# A helical minibinder on the strands and loops of a VOC domain

The surface this binder covers is a patch of β-strands, rich in methionine and bordered by charged loops and a short stretch of acidic helix. It belongs to a VOC domain-containing protein from a Gammaproteobacteria bacterium. All structures and binding effects described here are computed, and none has been measured.

Target sequence: MTFKKLTPNLMVEDVAQSVVFYRDLLGFELLMAMRDERPVEELPVAGDKPLDWAMMQRDQVAFMFQQRNSLVEEIPVLDGCTIGASLTLYIALEGVDALYESLQGRADIIKPPQTSFYGRRELYLRDCNGYILALTEEVESE

Starting design, a 92-residue minibinder: SEKKEKEKKKLKKELKEDFKDFPDIYKFFSKQLDKLFAAYGNKEKAKKILKKVDEAEKKLTPDQRKKIKKIFRKPFRFFAHLKFEDRLEAQQ

Computed backbone of the complex, before any changes:
Amino acid sequence: MTFKKLTPNLMVEDVAQSVVFYRDLLGFELLMAMRDERPVEELPVAGDKPLDWAMMQRDQVAFMFQQRNSLVEEIPVLDGCTIGASLTLYIALEGVDALYESLQGRADIIKPPQTSFYGRRELYLRDCNGYILALTEEVESE
Amino acid sequence: SEKKEKEKKKLKKELKEDFKDFPDIYKFFSKQLDKLFAAYGNKEKAKKILKKVDEAEKKLTPDQRKKIKKIFRKPFRFFAHLKFEDRLEAQQ
């Protein structure tokens, strides 16, 4: 038995909104989106049914986003869960301060970058769904 | 290749169990799964295959249609994961 990778599937109310947030603020690319159980190439426009699910990637990191009702239909025990509660997503990257500067006035910053005494530069933000992202980078200790 | 073949076999088993009393339904949709996996990376072929699946779903009971929809979304979610894995290998 071998674990290979972890790809979170985040419950969201609005998948297209999540795609826009992660694309425009965090530089993720859309790998696949689904509407009414079929793949689509574009974000919905006025009059279209909403997206059910999407998968996005930046470098070695990927996320999936699934609309609440779609996810609850697949996994009924998730019914009634509060979106964004009970976890933080800890993401290691390079360039935390540059990211922070690009996010000024565009994102809900919980904690601006701070360096721990053991050499981690950490930025906390809340995404458009309420999920907390801990964006961290190793820096020289001292 | 090997990962696609494993996933296709898994979905065919699920389809067979869901439709063990309806062998004609199983045969038709099992063939569409074969075609869909062979069409990986070809959007035009995938659209054609899905159109046939959509037309056939209209002839099913609501319960049967739900089972087919549940199975036929899985190839595309699997293909998204495979695309991510391919990109990671290329970055290597």
């Amino acid at each position: 038995m071998t674990f290979k990778k972890l790809t979170p599937n985040l419950m969201v109310e609005d998948v297209a909104q999540s795609v826009v947030f992660y694309r425009d603020l965090l530089g993720f690319e859309l790998l696949m989106a689904m509407r009414d159980e079929r793949p689509v190439e574009e974000l919905p426009v006025a009059g279209d049914k909403p997206l059910d699910w999407a998968m996005m990637q930046r470098d070695q990191v990927a996320f999936m986003f699934q609309q609440r009702n779609s996810l609850v239909e697949e996994i009924p025990v998730l019914d009634g869960c509060t979106i964004g509660a009970s976890l933080t997503l800890y993401i290691a990257l390079e360039g935390v301060d540059a990211l922070y500067e690009s996010l000024q006035g565009r994102a809900d910053i919980i904690k601006p970058p701070q360096t721990s005494f053991y050499g981690r530069r950490e930025l906390y933000l809340r995404d458009c769904n309420g999920y907390i992202l801990a964006l961290t980078e190793e820096v020289e200790s001292e | 290749s090997e990962k696609k073949e494993k996933e296709k076999k898994k979905l065919k088993k699920e389809l067979k169990e869901d439709f063990k009393d309806f062998p004609d339904i199983y045969k038709f949709f099992s063939k569409q799964l074969d075609k869909l996996f062979a069409a990986y990376g070809n959007k035009e072929k995938a659209k054609k295959i899905l159109k046939k699946v959509d037309e056939a779903e209209k002839k099913l009971t609501p319960d049967q249609r739900k089972k087919i929809k549940k199975i036929f979304r899985k190839p595309f979610r699997f293909f998204a994961h495979l695309k991510f894995e391919d990109r990671l290998e290329a970055q290597q």

The binder lays helix 4 across the strands, while helix 3 meets the target loop containing R38. Substitutions are always in the binder, and each mutant is compared with the working design, the best one so far.

## The edges of the site and the strands between them

The first mutant combines L50Y, D54Y and L88Y. Binder L50 rests on target R38 and P39, D54 forms a salt bridge with that arginine, and L88 lies against target Q60. It comes out far behind in the prediction. Y88 reaches target K5 and hydrogen-bonds to Q60, but Y50 keeps only P39, and Y54 touches R38 without balancing its charge. The lost salt bridge may be part of the cost.

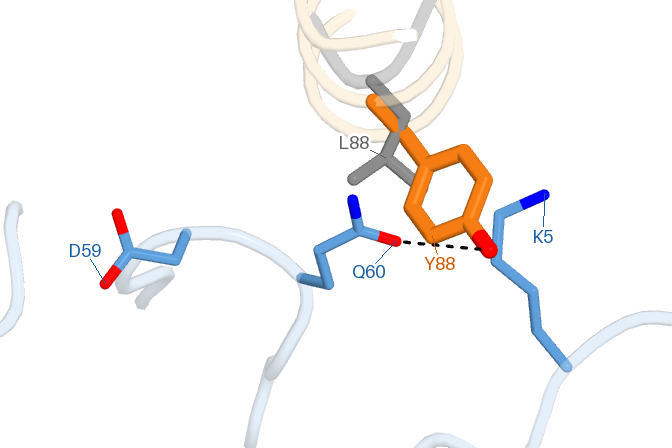
L88Y near target K5, D59 and Q60, with the old side chain gray, the new one orange and target residues blue. These views use one predicted model apiece and draw its polar contacts as dashes; only those that persist from model to model count as bonds in the text.

Next, F84I is paired with Q91Y. The F84 ring nestles among target K5, L31, M55, Q57, Q60, V61 and A62, whereas Q91 only brushes the region around D59. The prediction puts the pair far behind. Y91 hydrogen-bonds to target D59, but I84 retains just L31, M55 and A62, and binder R87 loses its hydrogen bond to target Q57. Isoleucine, branched near the backbone, probably fills this pocket poorly.

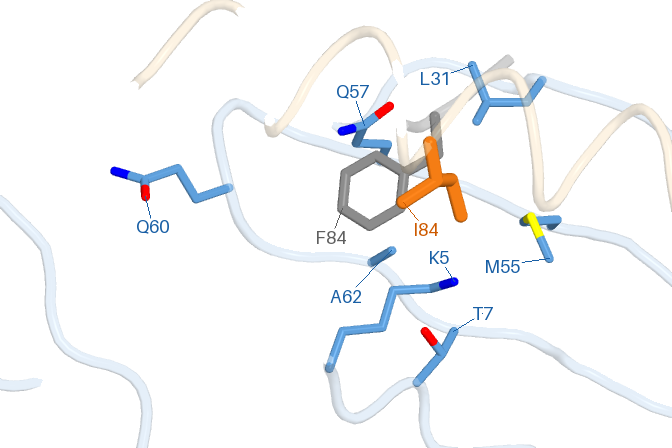
F84I among target K5, L31, M55, Q57 and A62.

F84Q tests the same pocket, along with K83W and Q91S; the original K83 leans on target L31. This mutant comes out behind in the prediction. Q84 keeps much of the ring's neighborhood and makes a backbone hydrogen bond with target Q57, S91 bonds to Q60, and W83 hardly reaches L31. The new polar contacts may not repay the lost hydrophobic packing.

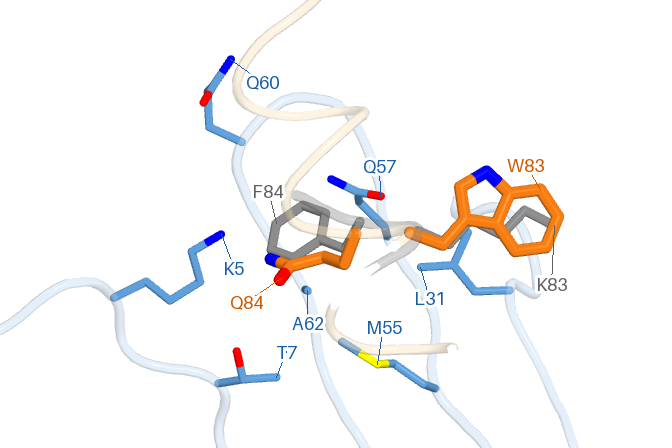
F84Q and K83W beside target L31, M55 and Q57.

## The middle of helix 4 and the R38 loop

L50E, R77E and A80L alter the leucine on the target's loop, an arginine that lies on target W53 and pairs with E74, and an alanine tucked against target M32, W53 and M55. Together they fall far behind in the prediction. The binder cannot be placed reliably, so its new contacts are unknown. Charge repulsion from target E74 and crowding at position 80 are both plausible.

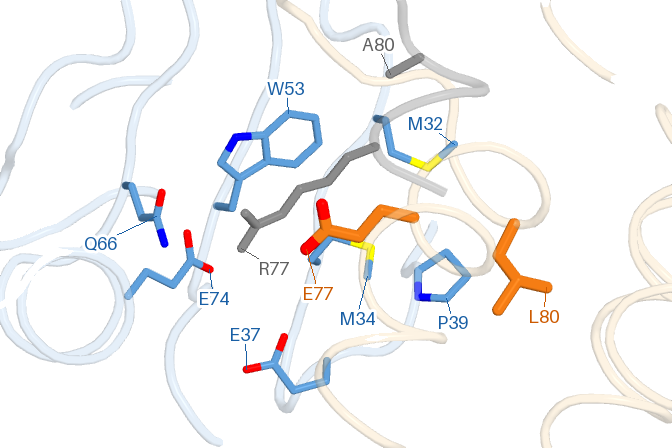
A80L and R77E, laid onto the earlier design's pose, near target M32, W53 and E74.

A80M changes that alanine again, with R73K replacing an arginine that bridges to target E37 and E74. The predicted result is far behind the working design. K73 keeps only the E74 salt bridge. M80 touches target L31 and M32 instead of reaching W53 and M55, and binder K83 and R87 lose L31. A longer side chain may prevent the helix from seating closely.

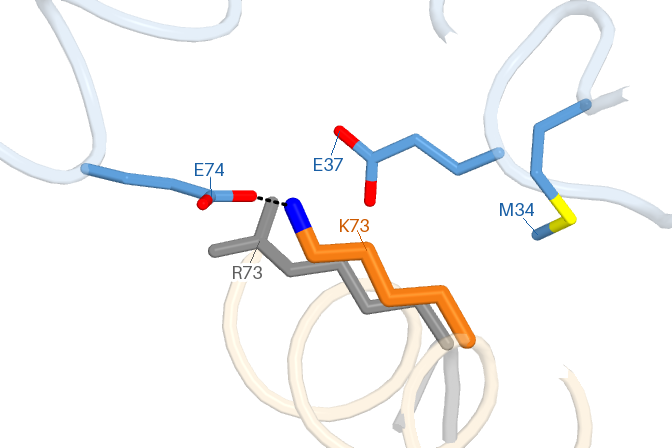
R73K with target M34, E37 and E74.

In the mutant carrying K47A, E57R and F72D, only binder E57 starts with a lasting contact, a salt bridge to target R38. It comes out about level in the prediction and is not kept. R57 now places a like charge near R38, but D72 forms a new bridge to it, and binder K69 pairs with target E73. These gains may offset the reversed charge.

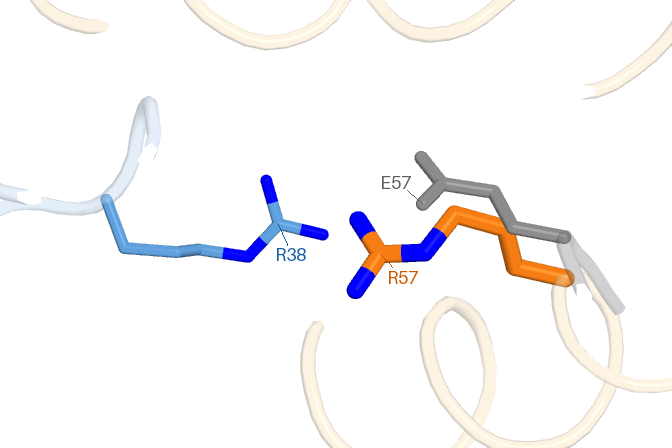
E57R next to target R38.

## The pocket at position 84 and the helix 4 arginines

F84K replaces the pocket ring, while R87Q replaces an arginine that pairs with target E29, covers L31 and hydrogen-bonds to Q57. In the prediction, this mutant lands far behind. K84 hydrogen-bonds to target T7 but loses K5, Q60, V61 and A62, and Q87 makes only glancing contacts. A positive charge probably sits badly in a partly hydrophobic pocket beside target K5.

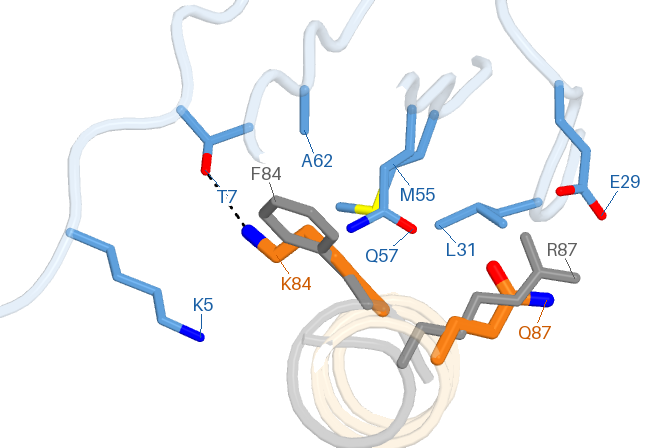
F84K and R87Q near target T7, E29, L31 and Q57.

R87Q returns with F19M, at a site off the interface, and R77H, at the arginine touching target W53 and E74. The prediction shows little change, and the working design stays. H77 holds W53 and Q87 bonds to target Q57, though both salt bridges vanish; binder Q91 gains a bond to the backbone of target D59. Those bridges appear dispensable here, which points to F84K as the previous mutant's main liability.

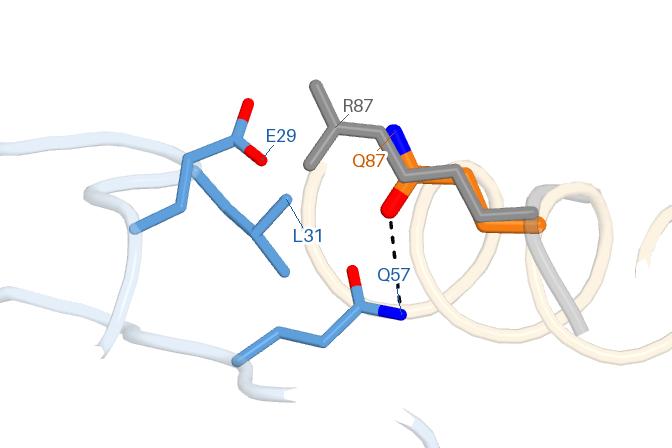
R87Q with target E29, L31 and Q57.

R73D and R77L together replace the arginines facing target E37, E74 and W53. This mutant trails far behind in the prediction, with no dependable binding arrangement. The likely trouble is a negative charge introduced beside acidic target residues just as both positive partners disappear.

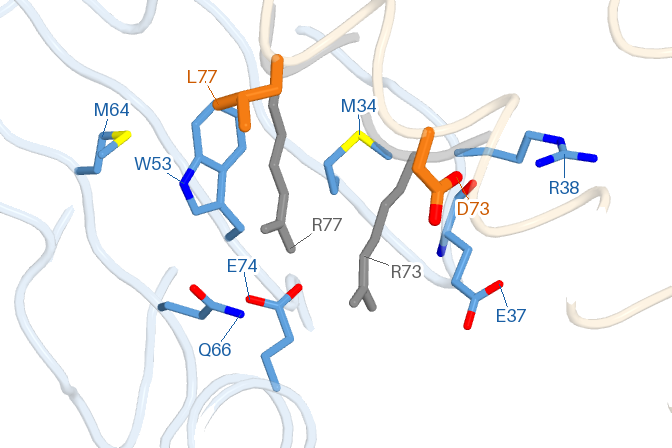
R73D and R77L near target E37, W53 and E74.

Another mutant joins F84E in the pocket to K43R and L88F, at residues that meet target E41 and Q60, respectively. It comes out behind in the prediction. E84 gains a salt bridge to target K5 and a backbone hydrogen bond with Q57 but loses L31, Q60 and V61. R43 scarcely meets E41, and F88 stays on Q60. Charge pairing may be a poor trade for the ring's packing, though the other substitutions could contribute.

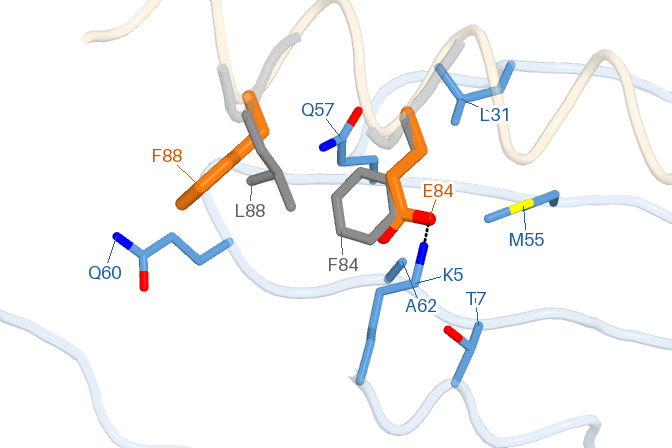
F84E and L88F near target K5, Q57 and Q60.

F84L changes the ring once more, and E85R removes the glutamate paired with target K5. The two come out roughly even in the prediction and are not carried forward. R85 finds no regular partner, while L84 keeps target K5, L31, M55, Q57 and A62. Leucine seems to fit where isoleucine does not, suggesting that shape matters alongside hydrophobicity.

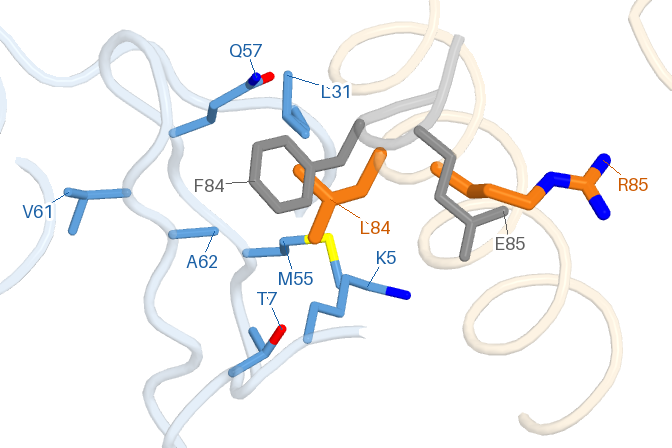
F84L and E85R beside target K5, L31, M55 and A62.

K58A changes a residue with no sustained target contact, and R87N shortens the side chain spanning target E29, L31 and Q57. The mutant comes out ahead in the prediction and becomes the working design. N87 keeps only Q57, hydrogen bond included, and binder K43 loses its salt bridge to target E41. A compact amide might hold Q57 with less loss of flexibility, but the contacts do not explain the gain, and K58A may share the credit.

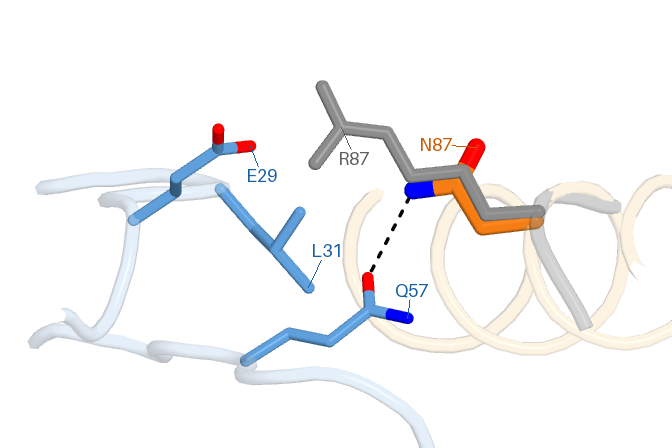
R87N with target E29, L31 and Q57.

## The target's loops and methionines

On this new background, R73N replaces the partner of target E37 and E74, and F76G removes a ring covering target M32, M34 and P39. The prediction places the mutant behind. N73 hydrogen-bonds to E37 but forms no salt bridge, and G76 only grazes the methionines. Lost charge, lost packing and glycine's tendency to weaken helices could all contribute.

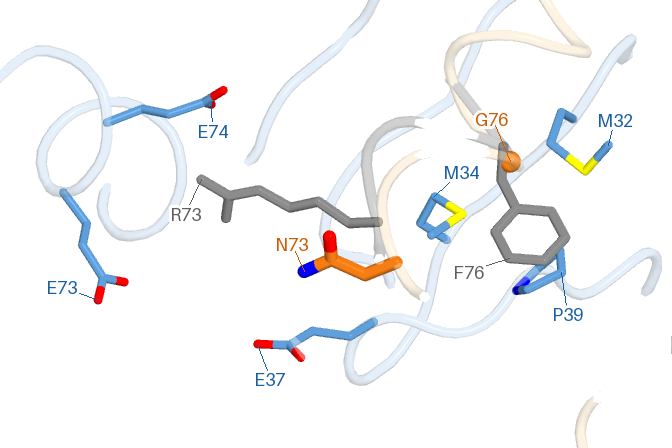
R73N and F76G near target M32, M34, E37 and E74.

E57S and L88F act at opposite sides of the site, where the old residues meet target R38 and Q60. This pair comes out far behind in the prediction. S57 loses touch with the target, while F88 remains against Q60. Unlike the E57R mutant, this one supplies no replacement acid for R38, which may matter, although the larger ring could also be responsible.

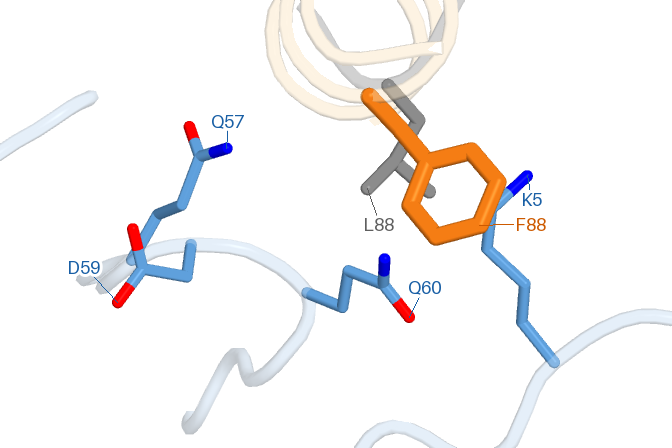
L88F near target K5, Q57, D59 and Q60.

L50V, L88S and Q91M replace residues resting on target R38 and P39, on Q60, and on D59, respectively. The mutant finishes far behind in the prediction, and its position on the target is uncertain. Shrinking both leucines may loosen both ends of the interface.

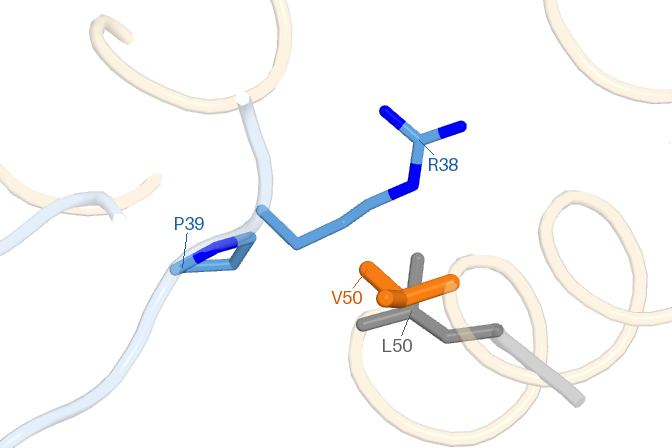
L50V beside target R38 and P39.

With E57W, R73Y and R77L, uncharged side chains replace the partners of target R38, E37 and E74, including the arginine on W53. Again the prediction leaves the mutant far behind, without a trustworthy model of the complex. Hydrophobic bulk is probably a poor match for this charged border.

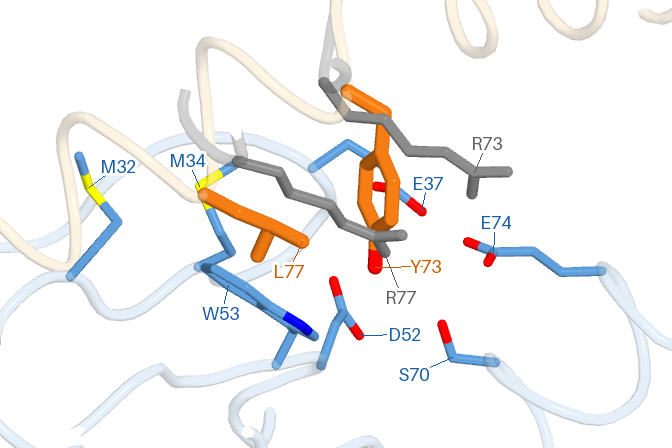
R73Y and R77L, laid onto the earlier design's pose, near target E37, W53 and E74.

## Helix 4 and its surroundings

F22H, F72M and D86E change residues largely clear of the target, with only F72 skimming target R38. This mutant moves ahead in the prediction, and all three substitutions enter the working design. None of the new residues holds a regular contact, while binder H81 and K83 lose target T7 and L31. The interface does not explain the gain; an effect on the binder's own fold is possible.

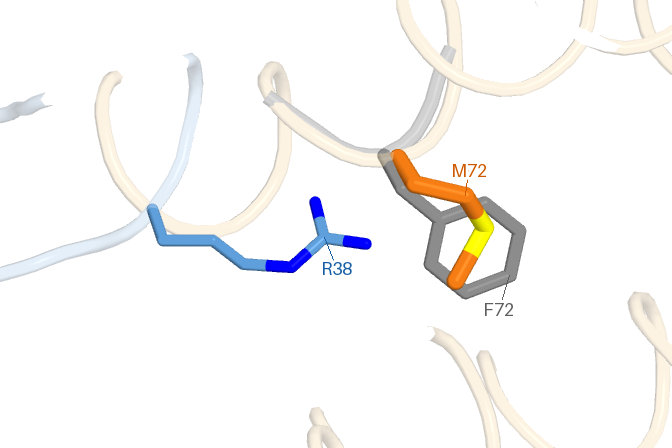
F72M near target R38.

R77F, A80I and E85D change the arginine on target W53 and E74, the alanine against M32, W53 and M55, and the glutamate paired with K5. They come out far behind in the prediction. D85 preserves its salt bridge, and F77 covers target M34 and W53 but loses E74. I80 trades W53 for L31, and binder F76 loses M34. As with the other enlargements at position 80, crowding is a likely contributor.

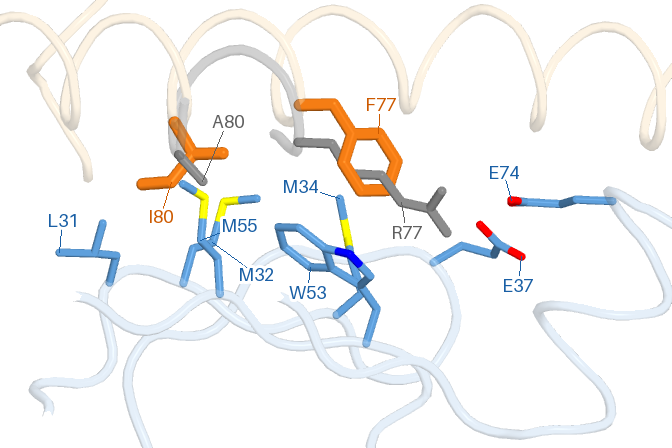
A80I and R77F among target L31, M32, M34, W53 and M55.

## What this surface wants from a binder

The best design overall carries F22H, K58A, F72M, D86E and R87N. It comes out ahead of the starting design in the prediction, with a confidently modelled interface.

Final design: SEKKEKEKKKLKKELKEDFKDHPDIYKFFSKQLDKLFAAYGNKEKAKKILKKVDEAEAKLTPDQRKKIKKIMRKPFRFFAHLKFEENLEAQQ

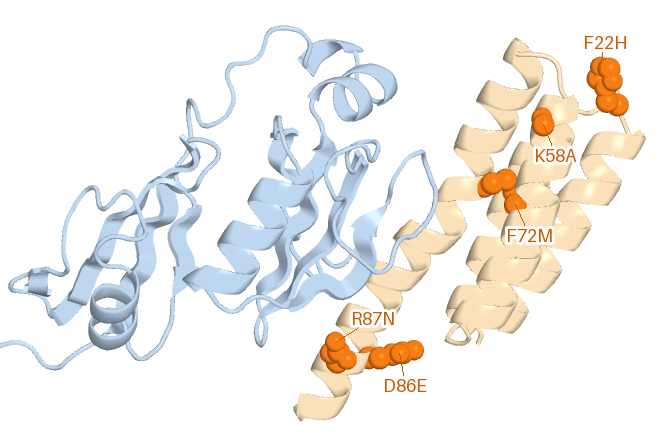
The whole final complex, with the target pale blue, the binder pale orange and side chains that differ from the start as orange spheres.

Because substitutions always came in groups, the preference at any one position is an inference. Over the strands, the predictions favor close hydrophobic packing from helix 4: F76 on target M32 and M34, a small residue at 80 against W53 and M55, and phenylalanine, or perhaps leucine, at 84. Binder H81, never varied, also rests on this surface.

Around the border, they favor R73 facing target E37 and E74, arginine or histidine at 77 on W53, and acids such as D54 and E57 around target R38. Leucines at 50 and 88 hold the edges, and a short amide at 87 suffices to hydrogen-bond to target Q57.

The predictions argue against enlarging position 80, putting polar, charged or β-branched residues at 84, replacing either edge leucine, and removing the charges that complement target E37, R38 and E74. They also favor exploring positions outside the contact surface, where most of the retained substitutions lie.